Researcher: This site on a LytTR family transcriptional regulator from Eubacteriales mixes greasy helical surfaces with charged side chains and exposed backbone. How does a 64-residue minibinder cover the first while satisfying the rest?

Target: MLSHQLFQCPVFRKASAVSNIQPVFINTDLKLDVNTMRFVRDLLLEYPAGRRMPIRSGRQTVFVNPHSILYVQSQRNRTELVCVDRVISCNIPIGKLAKQLPETFYPLHRDYLVNTLYVLAIRRFEAELISGICIPIPVLTYQQAKQDLQKLIKGE

Starting binder: MSEVEELMREIAEIIKESGAIEEDLLTAVGIASNAHHREYGVSREGLREFSAEVQKRLEEVMAE

Predicted starting complex, target first:
Amino acid sequence: MLSHQLFQCPVFRKASAVSNIQPVFINTDLKLDVNTMRFVRDLLLEYPAGRRMPIRSGRQTVFVNPHSILYVQSQRNRTELVCVDRVISCNIPIGKLAKQLPETFYPLHRDYLVNTLYVLAIRRFEAELISGICIPIPVLTYQQAKQDLQKLIKGE
Amino acid sequence: MSEVEELMREIAEIIKESGAIEEDLLTAVGIASNAHHREYGVSREGLREFSAEVQKRLEEVMAE
Repeated sequence: MLSHQLFQCPVFRKASAVSNIQPVFINTDLKLDVNTMRFVRDLLLEYPAGRRMPIRSGRQTVFVNPHSILYVQSQRNRTELVCVDRVISCNIPIGKLAKQLPETFYPLHRDYLVNTLYVLAIRRFEAELISGICIPIPVLTYQQAKQDLQKLIKGE
Repeated sequence: MSEVEELMREIAEIIKESGAIEEDLLTAVGIASNAHHREYGVSREGLREFSAEVQKRLEEVMAE
């Protein structure tokens, strides 16, 4: 068992209380190794908690960390933001969301915006995300998308 | 104290100072896990457990 010193963080305790929301799964095989923990630390410093995006969802406004969004999908006039811990449904057209989202988002498909921070692998006519979800890539755009995704992943 | 335990304490202090919530921690863990998986080739089966283990350890550090 790891030894701990007690830390008091009211904000973190509040966040733990809301963890009952059913999350979009992030599968982990990683043990608590030093390299991964350093990267977690650095990401928390780079993406500070105060940068939330308001999303009108039905009657309410939901505030979301835009980097928590794995991908956006559109069907007819319904748009869903699939996040690490929830799915947010809205009426915002996917093209309008693309203009508001960070530059890590890539339009793989007319109906999909993918956050390239979560792309695990590029397979034949699909991108696999860390959650195991596969996003289709149209045949005609596949080679360009593969090239673009490879550049974006290396620029991390 | 191991280097991992030192990093966990640094992370707890960053959360305290920045007002980060669970969404922000899960975001950082998810992005870090994806980058680590690409570099080291770890299996998909363990990525979920890593996120849960990090959160568990942070809660233990903060509750003590």

Modeller: The binder's first helix lies along target V34 to L45, its second reaches from target R52 to the region around Y118, and its third touches target L32 and E128. All structures and binding effects here are model predictions, not experimental findings. Each trial is compared with the parent, the best design so far.

Researcher: The first trial changes L to Q at position 26, where the leucine rests on target V84. What happens?

Modeller: It ranks better and becomes the parent. Q26 has no steady contact, but the pose shifts and binder E49 meets target L30. The benefit may come from that repositioning.

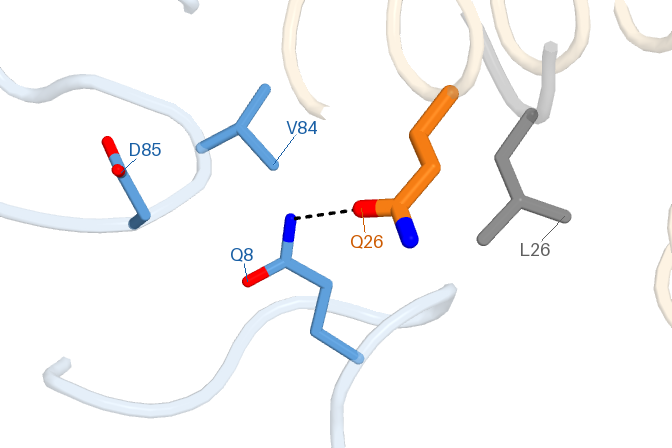
L to Q at position 26 near target V84 and D85, with the old side chain gray, the new one orange and target residues blue. The close-ups each come from a single predicted structure, whose polar contacts are dashed; some don't hold up in repeat predictions, and the text doesn't count them.

Researcher: What about E to K at position 49, the glutamate now touching target L30?

Modeller: Predicted affinity decreases, so E49 stays. The lysine finds no lasting partner, and losing the L30 contact may be the cost.

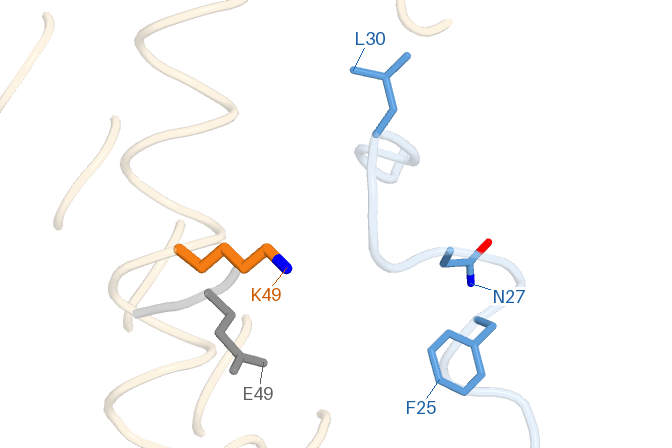
E to K at position 49, with target F25, N27 and L30.

Researcher: Binder I31 sits against target F39, L43, H67, L117 and Y118. How does I to W at position 31 fare?

Modeller: It is predicted to be tolerated, without gain, and the parent stands. Tryptophan reaches target V40 and L44 and hydrogen-bonds to Y118, but the pose moves and binder A28 loses target V40 and L43. These effects plausibly cancel.

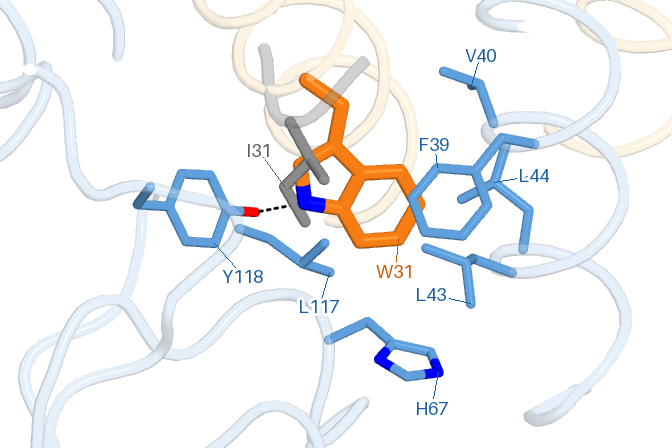
I to W at position 31, with target V40, L44 and Y118.

Researcher: And I to P at position 11, whose isoleucine lies on target V40 and R41?

Modeller: This is predicted to boost binding and is carried forward. Proline touches target R41, L44 and L45 in a shifted pose, while binder E10 trades its salt bridge to target R41 for contact with L45. Proline usually disturbs helices, so it may act by reseating this one.

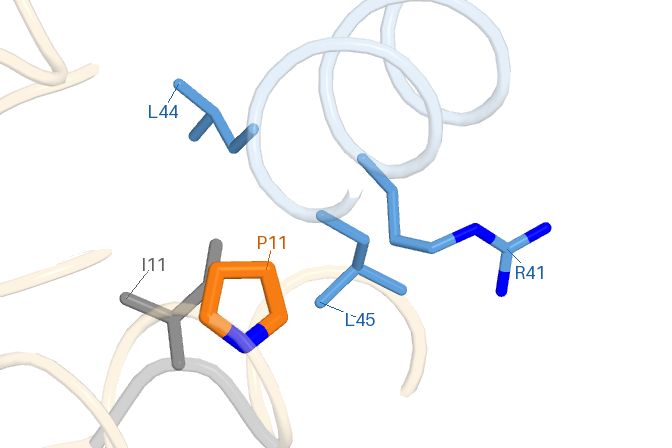
I to P at position 11, the old binder laid onto the new pose, with target R41, L44 and L45.

Researcher: Binder E22 has no steady target contact. What does E to R at position 22 do?

Modeller: It ranks far worse and is dropped. No reliable pose emerges, and the contacts do not explain why.

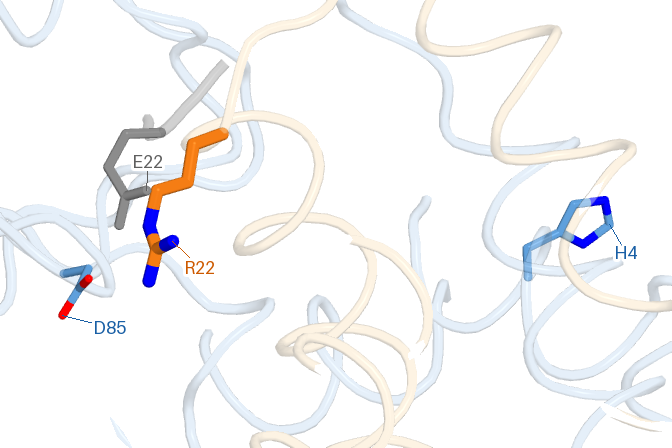
E to R at position 22, with target H4 and D85.

Researcher: One trial combines A to S at position 20, G to R at position 30 and E to T at position 45. The old residues only graze the target: A20 at R52, G30 at L6, Y118 and I130, and E45 at A15, S16, V18 and S19.

Modeller: The set is predicted to be very damaging and is discarded. The binder has no dependable placement. Arginine may crowd the space around the glycine, but no single mutation can be blamed.

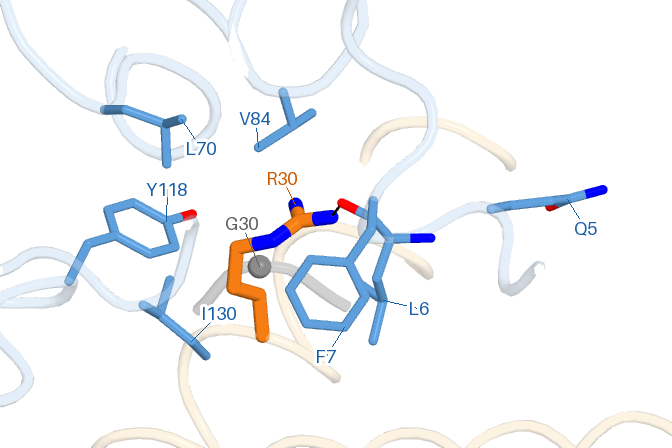
G to R at position 30, with target L6, V84, Y118 and I130.

Researcher: What of Q to E at position 55, which has no regular partner on the target?

Modeller: Predicted affinity is essentially unchanged, and Q55 stays. Glutamate makes no steady contact either, so the position probably matters little to the interface.

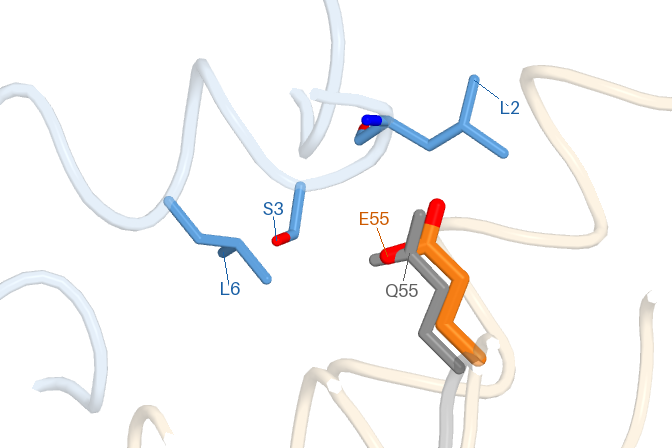
Q to E at position 55, with target L2, S3 and L6.

Researcher: Take G to F at position 30, by itself. The glycine just brushes target L6, Y118 and I130.

Modeller: This is predicted to diminish binding sharply, so glycine remains. The ring lands on target V84 and Y118, but the pose shifts, parting binder I31 from target L44 and binder N34 from target L120. Bulk here probably pushes the helix out of place.

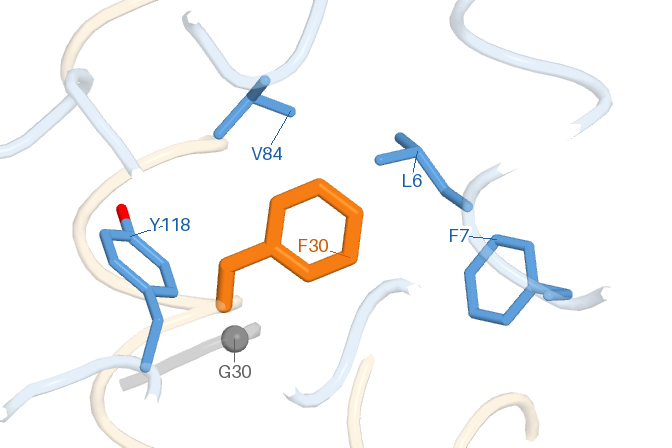
G to F at position 30, with target L6, F7, V84 and Y118.

Researcher: Binder N34 hydrogen-bonds to the backbone of target L117 and V119 and touches Y118, L120 and I130. How about N to H at position 34?

Modeller: It ranks far worse and is not kept. Histidine retains the V119 bond but loses the one to L117, and in the altered pose binder L7 leaves target M37 and R38. The ring may be too large for this spot.

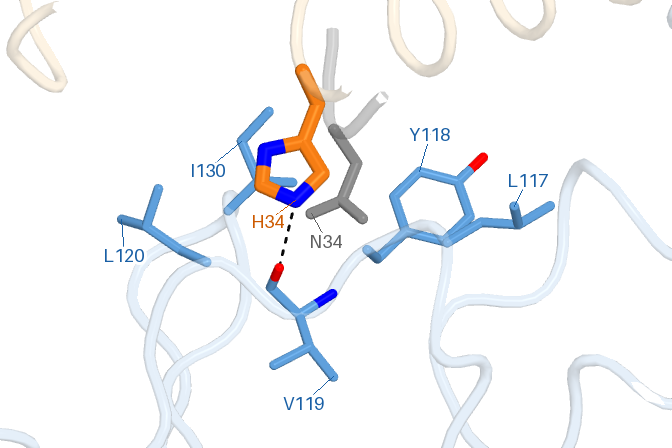
N to H at position 34, with target L117, Y118, V119 and L120.

Researcher: And R to D at position 38? The arginine hydrogen-bonds to the backbone of target T116 and V119 and leans on I153.

Modeller: Predicted affinity decreases steeply, and R38 stays. The variant has no trustworthy pose. Aspartate is short and cannot donate hydrogen bonds to backbone carbonyls, which likely removes an anchor.

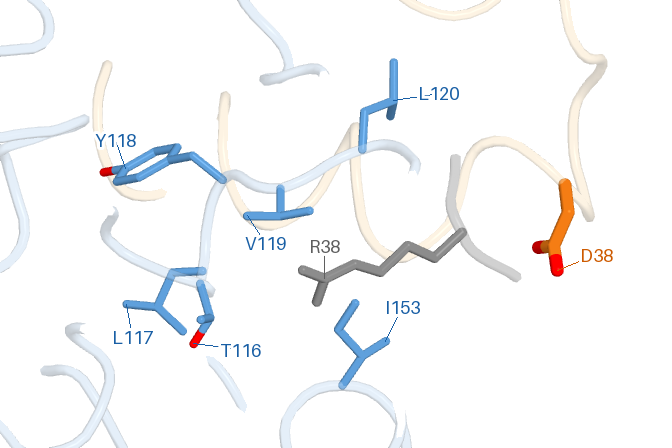
R to D at position 38, the variant laid onto the earlier pose, with target T116, V119 and I153.

Researcher: Binder A32 contacts target V40. What follows from A to I at position 32?

Modeller: It is predicted to be advantageous, giving a new parent. Isoleucine meets target M37 instead, and as the pose shifts, binder V4 reaches target L30 and binder M8 reaches target L32. The larger hydrophobic group probably fills this greasy patch better.

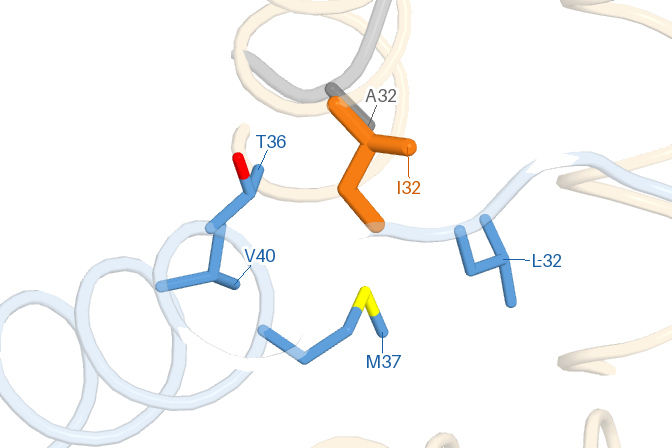
A to I at position 32, the old binder laid onto the new pose, with target M37 and V40.

Researcher: In this parent, binder E3 has no stable contact. What about E to R at position 3?

Modeller: It ranks far worse, so glutamate is retained. Arginine only skims target V34. Repulsion from target R38, which pairs with E3 in the starting design, is a possible cause.

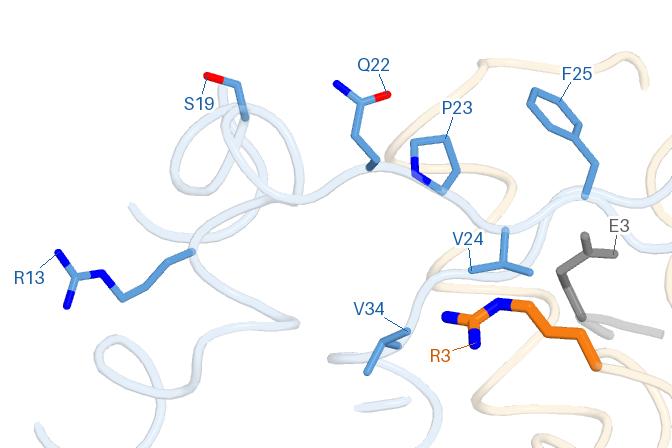
E to R at position 3, with target R13, F25 and V34.

Researcher: How does A to R at position 35 do, with the alanine lying on target T36?

Modeller: It ranks about level with the parent, which is kept. Arginine hydrogen-bonds to target T36, touches F39 and forms a salt bridge with E156. The cost of desolvating and ordering it may offset these additions.

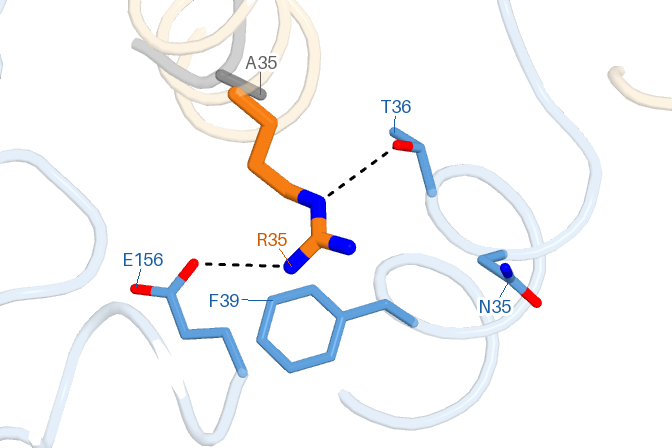
A to R at position 35, with target T36, F39 and E156.

Researcher: Consider E to R at position 22, D to L at position 24 and N to W at position 34 together. E22 now grazes target D85, D24 touches target L44 and pairs with R52, and N34 bonds to the target's L117 and V119 backbone beside Y118.

Modeller: The combination is predicted to diminish binding greatly and is set aside. No convincing pose is found. The position 22 mutation was already damaging alone in an earlier parent, so the lost salt bridge and the bulky tryptophan cannot be judged separately.

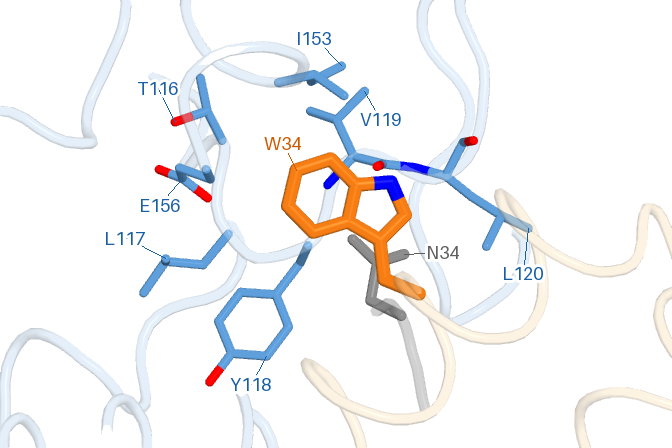
N to W at position 34, the variant laid onto the earlier pose, with target L117, Y118 and V119.

Researcher: Another trial joins M to I at position 8, P to I at position 11 and N to T at position 34. M8 rests on target L32, P11 lightly touches target M37, V40, R41 and L44, and N34 keeps its backbone bonds and Y118 contact.

Modeller: Predicted affinity increases, and this becomes the parent. I8 still meets target L32, the restored I11 covers target M37, V40 and R41, and T34 sits on target Y118 and L120 without the backbone bonds. Binder E3 again pairs with target R38. Closer packing may be responsible, though no mutation earns individual credit. Neither proline nor asparagine appears indispensable.

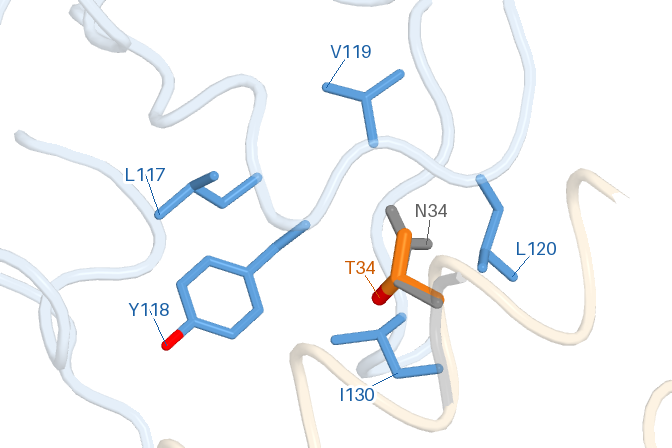
N to T at position 34, with target L117, Y118, V119 and L120.

Researcher: What about E to A at position 23? The glutamate forms salt bridges with target R52 and R86, hydrogen-bonds to S68 and the N65 backbone, and touches V64 and D85.

Modeller: It is predicted to be tolerated, with no real change, so the parent stays. Alanine barely reaches target S68, V84 and D85. The glutamate's bonds may only repay the cost of burying its charge beside acidic D85.

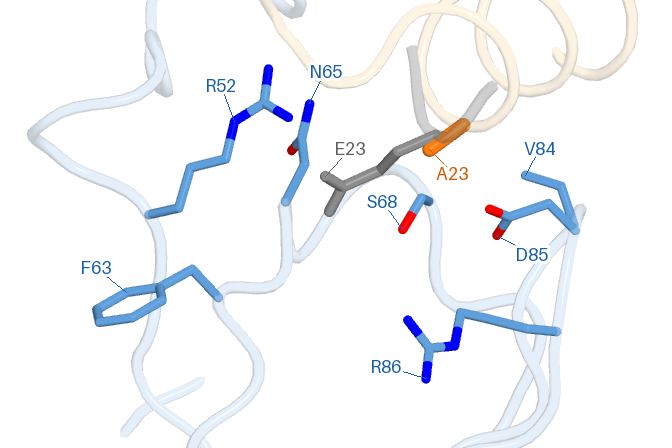
E to A at position 23, with target R52, N65, S68, D85 and R86.

Researcher: Which design is best overall, and what does this target want?

Modeller: The best carries I8, Q26, I32 and T34, with position 11 back to isoleucine. It ranks far better than the start, and its predicted interface is confident.

Final binder: MSEVEELIREIAEIIKESGAIEEDLQTAVGIISTAHHREYGVSREGLREFSAEVQKRLEEVMAE

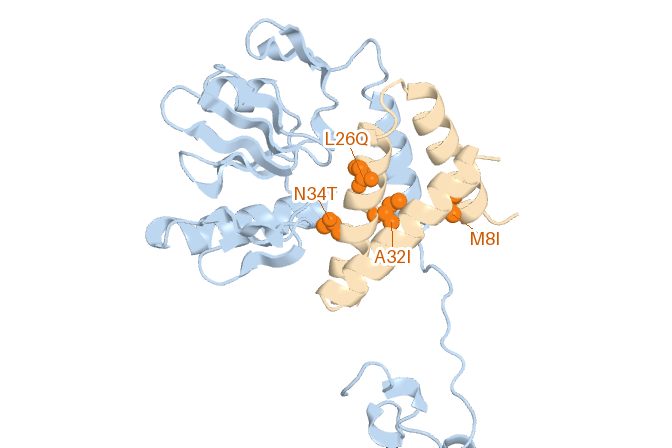
The final complex, target pale blue and binder pale orange, with side chains that differ from the start as orange spheres.

Modeller: The predictions favor hydrophobic side chains at binder positions 7, 8, 11, 14, 31 and 32, covering target L32, the M37 to L45 surface and Y118. They favor arginine at 38 against the target backbone, a compact threonine or asparagine at 34, glycine at 30, glutamine over leucine at 26, and glutamate at 3, 22 and 49. They argue against positive charge at those glutamates, acid at 38 and rings at 30 or 34. Extra contacts at 31 and 35 bring no predicted gain, and the polar network at 23 appears dispensable.